Biochemist: The target's very last residue, a leucine, lies in the site an antibody Fv is modelled against. The target is a DUF192 domain-containing protein from Thermanaerothrix.

Target: MPLGIIQNLTRPLEIPLRVRVCSSYWERLRGLMFHPRLAPYEGILLVEPEEGRFQAAIHMLFMRFDIAVVWINRAGRVVDVRHARPWKGIYMPQQPASYILEIHPIHLSHFRVSDEVEITIL

Starting Fv: VH: EVQLQQPGPVLVKPGPSVKISCKASGFNITNYALHWVKQSHGKSLEWIGLVIPAYDIYYYNQQFKGKATLTVDTSSSTAYMDLNSLTSEDSAVYYCTRFNLLNPGKSVWGTGTTVTVSS VL: QIVLTQSPALMAASPGEKVTITCSVSSSISSISLHWYQQKSETSPKPWIYGASNLVSGVPVRFSGSGSGTSYSLTISSMEAEDAATYYCQQSTQVPLTFGGGTKLEIK

Computed backbone of the complex, before any changes:
Amino acid sequence: MPLGIIQNLTRPLEIPLRVRVCSSYWERLRGLMFHPRLAPYEGILLVEPEEGRFQAAIHMLFMRFDIAVVWINRAGRVVDVRHARPWKGIYMPQQPASYILEIHPIHLSHFRVSDEVEITIL
Amino acid sequence: EVQLQQPGPVLVKPGPSVKISCKASGFNITNYALHWVKQSHGKSLEWIGLVIPAYDIYYYNQQFKGKATLTVDTSSSTAYMDLNSLTSEDSAVYYCTRFNLLNPGKSVWGTGTTVTVSS
Amino acid sequence: QIVLTQSPALMAASPGEKVTITCSVSSSISSISLHWYQQKSETSPKPWIYGASNLVSGVPVRFSGSGSGTSYSLTISSMEAEDAATYYCQQSTQVPLTFGGGTKLEIK
């Protein structure tokens, strides 16, 4: 899985996020399932083949910790930010998204709807 | 305002090296990927590589390994590219960029440096 | 690495003609990673279309983009003199970032 580096251009993070990029069906489905923990500036980026609300839905089955979920459209703009908890069902963005950022909950205050982000996939 | 400033045209002889600067203003270069791109006259763009100083990441296009060396001085907010063993094939415009790979309309391009290697 | 092949390399069009430029990608990529640049003489390339089909702010509506997988295109519905330029496709799916060879579009 490629490495992704993410910065918020609107409200810059102290350091950029370092994430694993999940683009295959199985990588996206697995996500962070069965992981014991998440380091503060690490996470995953789900890359959807099409922009949409239903395609960008996530589940929290078999998760062991809370996450911040940041939905980003194809133009690099944040469209939704949610606090997702294990076993609380399925989370769907309020607007269509192409990217789903799953990161440490400390970042819930670091992203807001309409923020512009930069994503570098290595 | 976010800017990447590069030097103007340089004329150099074959053989030695040249170091091209890229001065960033309006943002902290430590926390972004800075890319370098080559464009020979009348030809397409070639990606040289990138640096991400916060993670000490240096990634080179295989065809430029050994030709280009990327460095950064975060205290002066300046990235550098060294081109060694200059030949006429190195004559090109060189850009540093802060790409926005999701929305290229938000990318920041350096002013460009024309390198001419005289024969 | 991902190779982008543009066609044609050179073409000319009269004012009002429909123009189509193609970009063939050596392996399938998501359309969100396929972009187009316009470059005129003695200037840096300008982002033009991003995510295969989205116009950069300020780009005339006569331009459009489409495609998926390995085949993408840029279309000008009605050629104007100011559209004479070289157009490049570019992929951002993975490093090394790669560009197409360019299509030089001239006005007749």
């Amino acid at each position: 899985m490629p490495l992704g580096i993410i910065q918020n251009l609107t409200r810059p993070l102290e350091i950029p996020l370092r994430v694993r990029v999940c683009s295959s069906y199985w990588e996206r489905l697995r996500g962070l399932m069965f992981h014991p923990r998440l380091a503060p500036y690490e996470g995953i980026l789900l890359v959807e083949p099409e922009e949409g609300r239903f395609q960008a839905a996530i589940h929290m089955l078999f998760m062991r910790f809370d996450i911040a979920v940041v939905w980003i459209n194809r133009a690099g703009r944040v469209v939704d930010v949610r606090h997702a908890r294990p076993w609380k069902g399925i989370y769907m963005p309020q607007q269509p998204a192409s990217y789903i950022l799953e990161i440490h909950p400390i970042h819930l205050s670091h992203f807001r709807v309409s923020d512009e982000v930069e994503i570098t996939i290595l | 305002e976010v800017q990447l400033q590069q030097p103007g045209p340089v004329l150099v002889k074959p053989g030695p090296s040249v170091k091209i600067s890229c001065k960033a203003s309006g943002f902290n270069i430590t926390n972004y990927a800075l890319h370098w791109v080559k464009q020979s006259h009348g030809k397409s763009l070639e990606w040289i590589g990138l640096v991400i100083p916060a993670y000490d990441i240096y990634y080179y296009n295989q065809q430029f390994k050994g030709k280009a060396t990327l460095t950064v001085d975060t205290s002066s907010s300046t990235a550098y590219m060294d081109l060694n063993s200059l030949t006429s094939e190195d004559s090109a415009v060189y850009y540093c960029t802060r790409f926005n790979l999701l929305n290229p309309g938000k990318s920041v391009w350096g002013t460009g440096t024309t390198v001419t290697v005289s024969s | 690495q991902i190779v982008l092949t543009q066609s044609p390399a050179l073409m000319a069009a009269s004012p009002g003609e429909k123009v189509t430029i193609t970009c063939s990608v050596s392996s399938s990529i998501s359309s969100i990673s396929l972009h187009w640049y316009q470059q005129k003489s003695e200037t840096s390339p300008k982002p033009w279309i991003y995510g295969a089909s989205n116009l950069v702010s300020g780009v005339p509506v006569r331009f459009s983009g489409s495609g998926s997988g390995t085949s993408y295109s840029l279309t000008i519905s009605s050629m104007e003199a100011e559209d004479a330029a070289t157009y490049y496709c570019q992929q951002s799916t993975q490093v090394p970032l790669t560009f197409g060879g360019g299509t030089k579009l001239e006005i007749k």

Structural biologist: Every structure and outcome here is a computer prediction, with no laboratory measurement behind it. Numbering runs sequentially along the target, heavy chain (HC) and light chain (LC).

Biochemist: What does V to F at LC position 95, in CDR3, do?

Structural biologist: It is predicted to destabilize the complex severely. Valine rests against that terminal leucine, target L122. With phenylalanine, no reliable pose emerges; the ring may be too bulky.

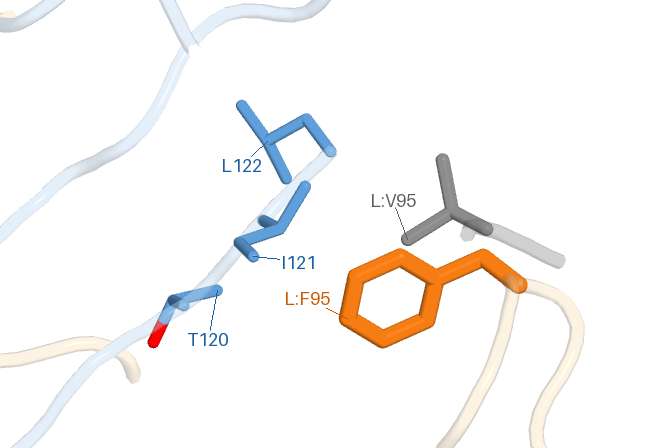
V to F at LC position 95 near target T120, I121 and L122, with the old side chain gray, the new orange and the target blue. These views use one predicted model apiece and draw its polar contacts as dashes; some don't hold up in repeat predictions, and the text doesn't count them.

Biochemist: And A to T at HC position 33, in CDR1?

Structural biologist: That is predicted to boost binding greatly, and becomes the baseline. Alanine only touches target T120. Threonine keeps that contact and hydrogen bonds to target Q7 and T120, so its small, polar side chain seems well matched.

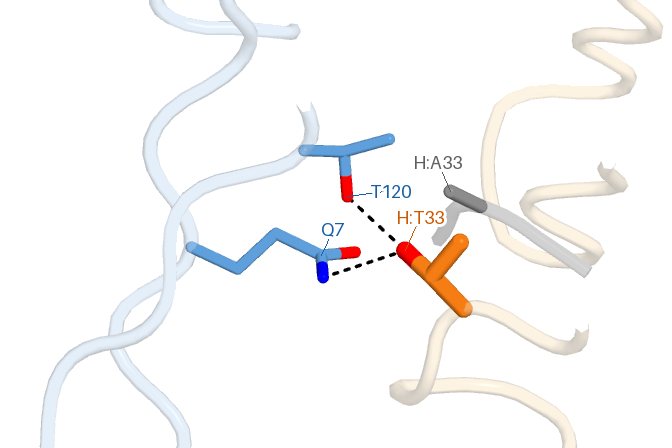
A to T at HC position 33, with target Q7 and T120.

Biochemist: What about N to F at HC position 31, F to Y at 99 and L to T at 102, plus S to L at LC position 92?

Structural biologist: This variant is predicted to bind worse. HC F31 still meets target P12, while HC 99 and LC 92 remain marginal. In CDR3, HC T102 gains hydrogen bonds to the target backbone but offers less hydrophobic surface to target Y99 and I119. That may cost something, though no change is isolated.

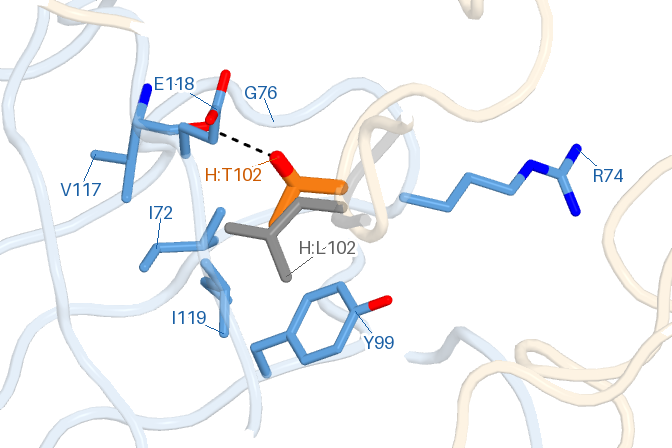
L to T at HC position 102, with target G76, Y99, V117 and I119.

Biochemist: Take Y to W at HC position 55 and L to S at 102, with S to L at LC position 31 and Y to L at 50.

Structural biologist: It is a far poorer predicted binder, with no dependable pose. In the baseline, HC Y55 in CDR2 lies against target I5, I15 and P16 and hydrogen bonds to the L13 backbone, while HC L102 covers a hydrophobic patch. Both LC residues only graze the target, so I suspect the HC changes.

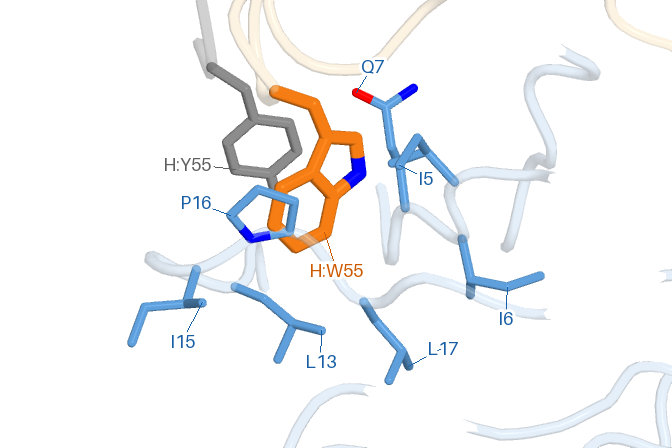
Y to W at HC position 55, laid onto the baseline pose, with target I5, L13, I15 and P16.

Biochemist: How about N to K at HC position 31 and Y to R at 59, in CDR2?

Structural biologist: The pair is predicted to stabilize the complex and is carried forward. HC 31 trades target P12 for glancing contacts with Q7, L9 and E118. HC 59 leaves target L122 and approaches the like-charged R18. HC Y55 gains contact with target Q7, but the contacts don't readily explain the improvement.

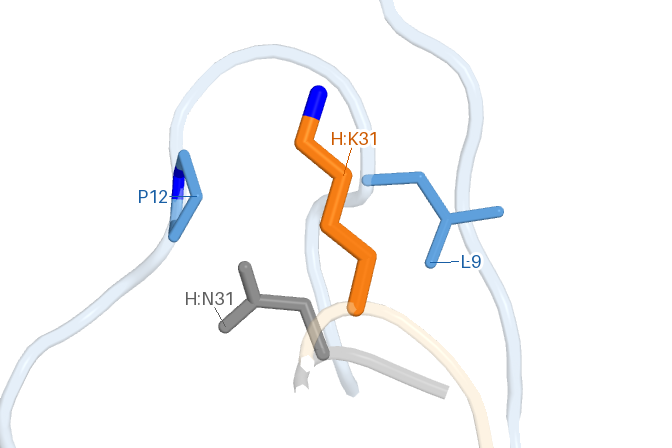
N to K at HC position 31, with target L9 and P12.

Biochemist: Suppose we go back, T to A at HC position 33 and R to Y at 59?

Structural biologist: Predicted binding diminishes sharply. HC A33 cannot hydrogen bond to target Q7 and T120, and HC Y59 finds no stable contact. Given threonine's earlier effect alone, its loss is the likelier cause.

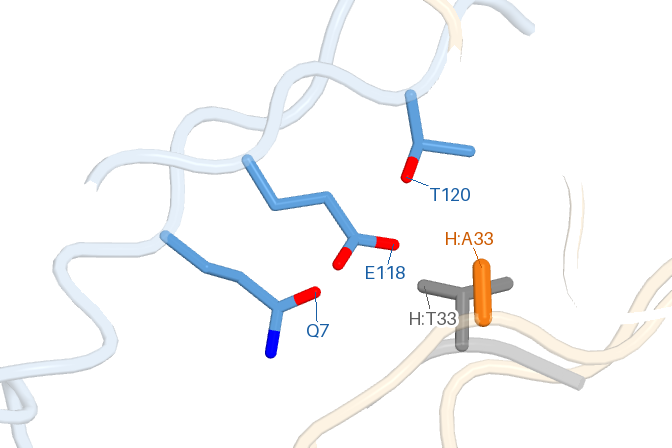
T to A at HC position 33, with target Q7, E118 and T120.

Biochemist: And N to K at HC position 103, in CDR3?

Structural biologist: It is predicted to bind worse. Lysine gains a salt bridge to target E116 but loses asparagine's hydrogen bond to the target A75 backbone. That short, neutral link appears more valuable here.

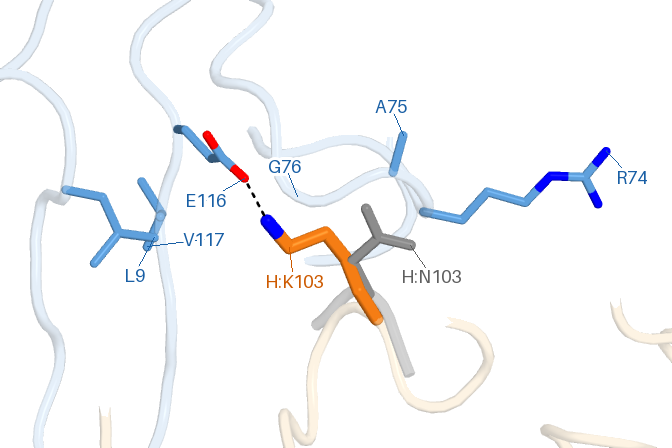
N to K at HC position 103, with target A75 and E116.

Biochemist: What of I to T at HC position 57, N to V at 100 and N to D at 103, with I to L at LC position 32?

Structural biologist: Together they are predicted to destabilize the complex badly. HC 57 lets go of target I5, HC 103 loses its bond to target A75, and LC 32, in CDR1, loses target V47. HC 100 stays marginal. The pose shifts and HC T33 loses its bond to target Q7, so blame is hard to assign.

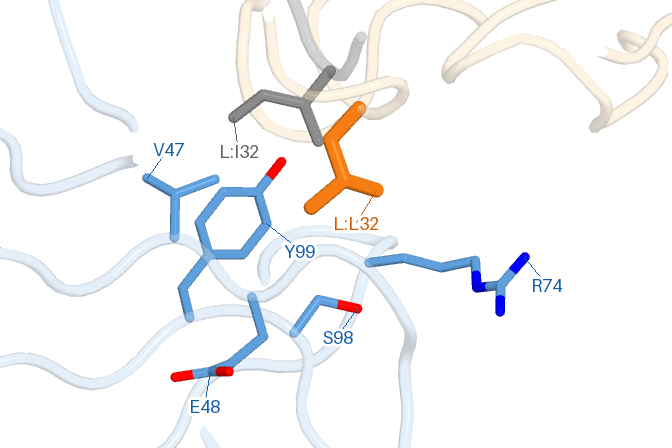
I to L at LC position 32, with target V47 and Y99.

Biochemist: How does T to Y at HC position 33 fare?

Structural biologist: It is a much poorer predicted binder. Tyrosine still hydrogen bonds to target T120 and reaches I5, but the bond to Q7 goes. The pose moves, taking HC L50 and I52 off target T120, which suggests the ring doesn't fit.

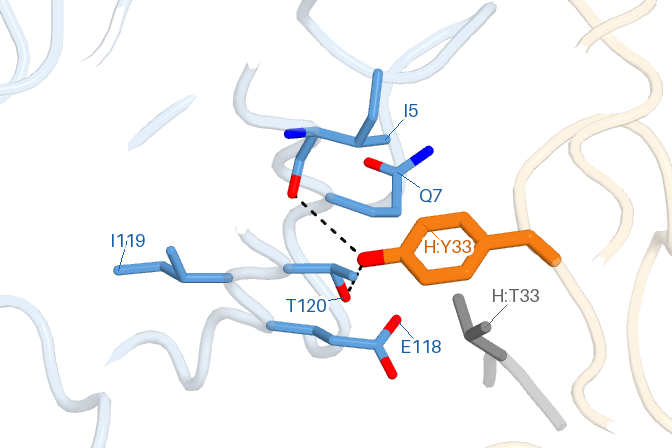
T to Y at HC position 33, with target I5, Q7 and T120.

Biochemist: And L to V at HC position 101, with I to L at LC position 32?

Structural biologist: Predicted binding is essentially unchanged, so the baseline stays. HC 101 moves from target I121 to I119, while LC 32 loses target V47 but keeps Y99. These similar hydrophobic side chains seem to serve about equally.

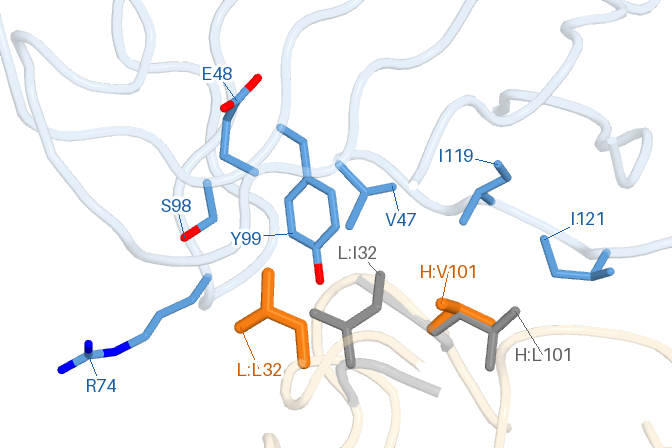
L to V at HC position 101 and I to L at LC position 32, with target V47, Y99, I119 and I121.

Biochemist: Consider K to Y at HC position 31, R to Y at 59 and N to R at 100, plus S to N at LC position 30.

Structural biologist: This variant is predicted to bind better and becomes the baseline. Where asparagine only brushed the target, HC R100 in CDR3 forms salt bridges with target E116 and E118 and hydrogen bonds to the V117 backbone. HC Y31 meets target P12 and bonds to Q7 through its own backbone, HC Y59 returns to target L122, and LC N30 stays peripheral. Charge pairing is a plausible contributor, but is not isolated.

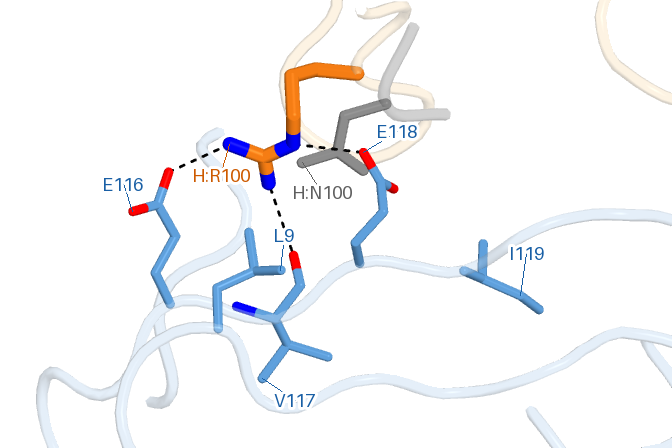
N to R at HC position 100, with target E116, V117 and E118.

Biochemist: What happens with L to F at HC position 102?

Structural biologist: Predicted binding holds level, and leucine stays. Phenylalanine keeps leucine's contacts, including target Y99 and I119, and also reaches I6, L45 and I72. There seems to be room for a ring, but no reward.

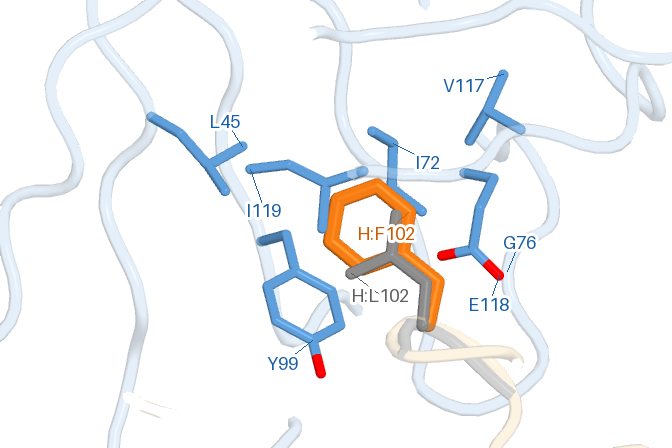
L to F at HC position 102, with target L45, I72, Y99 and I119.

Biochemist: And Y to A at HC position 59?

Structural biologist: It is predicted to bind about as well, leaving the baseline in place. Alanine scarcely reaches target L122, and HC L50 loses that contact too, so the tyrosine appears dispensable.

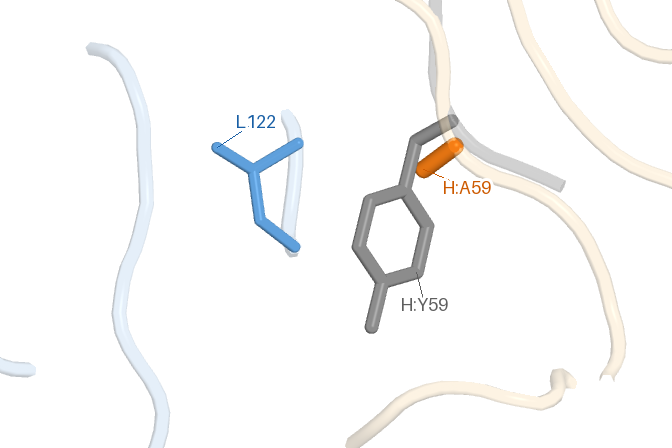
Y to A at HC position 59, with target L122.

Biochemist: What about T to Y at HC position 33 with L to Y at 101?

Structural biologist: They are predicted to diminish binding greatly. HC Y101 keeps leucine's contacts with target E118, I119 and I121. HC Y33 replaces threonine's hydrogen bonds with bonds to the target I5 and Q7 backbone, while HC I57 loses target I5. Crowding at 33 is the likelier cause, given tyrosine's effect there alone.

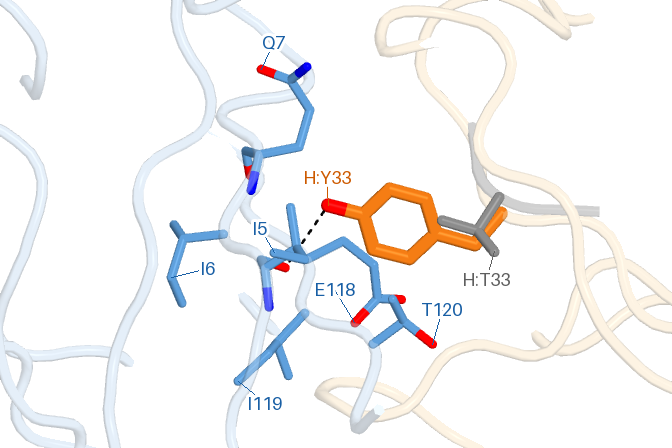
T to Y at HC position 33, with target I5, Q7 and T120.

Biochemist: And Y to D at HC position 31 with Y to V at 59?

Structural biologist: Predicted stability is about the same, so neither is kept. HC D31 loses the bond to target Q7 and only skims P12, while HC V59 still meets target L122. HC R100 loses its bond to target V117 but retains its salt bridges. Neither tyrosine looks essential.

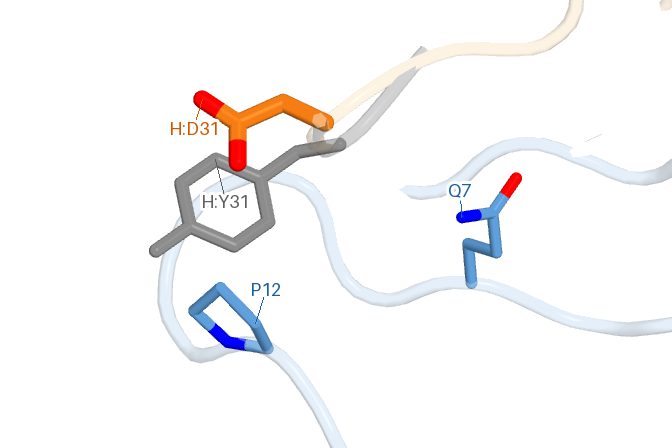
Y to D at HC position 31, with target Q7 and P12.

Biochemist: How about Y to N at HC positions 55 and 59 and N to K at 103, with N to S at LC position 30?

Structural biologist: That is a poorer predicted binder. Of the tyrosine's broad contacts, HC N55 retains only target P16. HC K103 trades its bond to target A75 for a salt bridge with E116, and sits near the like-charged R77. HC N59 still touches target L122, and LC 30 loses its faint contacts. Lysine was unfavorable alone, and the missing ring at 55 may contribute.

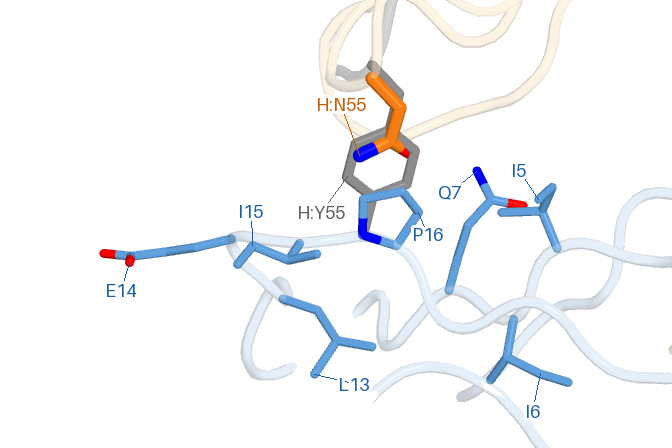
Y to N at HC position 55, with target I5, L13, I15 and P16.

Biochemist: Which design is best overall?

Structural biologist: The one carrying HC Y31, T33 and R100 and LC N30. Its modelled interface is confident, and it is predicted to bind far better than the starting Fv.

Final Fv: VH: EVQLQQPGPVLVKPGPSVKISCKASGFNITYYTLHWVKQSHGKSLEWIGLVIPAYDIYYYNQQFKGKATLTVDTSSSTAYMDLNSLTSEDSAVYYCTRFRLLNPGKSVWGTGTTVTVSS VL: QIVLTQSPALMAASPGEKVTITCSVSSSINSISLHWYQQKSETSPKPWIYGASNLVSGVPVRFSGSGSGTSYSLTISSMEAEDAATYYCQQSTQVPLTFGGGTKLEIK

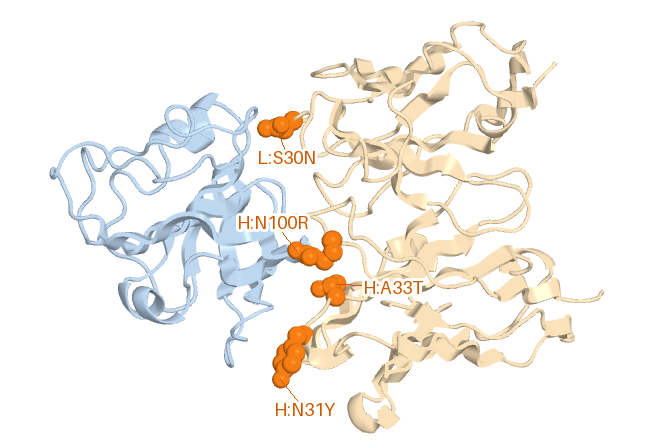
The final complex, with the target pale blue, the binder pale orange and side chains that differ from the start as orange spheres.

Biochemist: So what does this target want?

Structural biologist: Most clearly, the predictions favor a small hydrogen-bonding threonine at HC 33, between target Q7 and T120, and asparagine at HC 103 for the target A75 backbone. On evidence from combined changes, they also favor arginine at HC 100 facing target E116 and E118, and tyrosine at HC 55 against target I5, I15 and P16. Leucine or phenylalanine suits HC 102, by target Y99 and I119, and compact valine suits LC 95, by target L122. HC 31 and 59 appear tolerant. The predictions argue against tyrosine or alanine at HC 33, phenylalanine at LC 95, lysine at HC 103 and, less certainly, small polar residues at HC 55 and 102.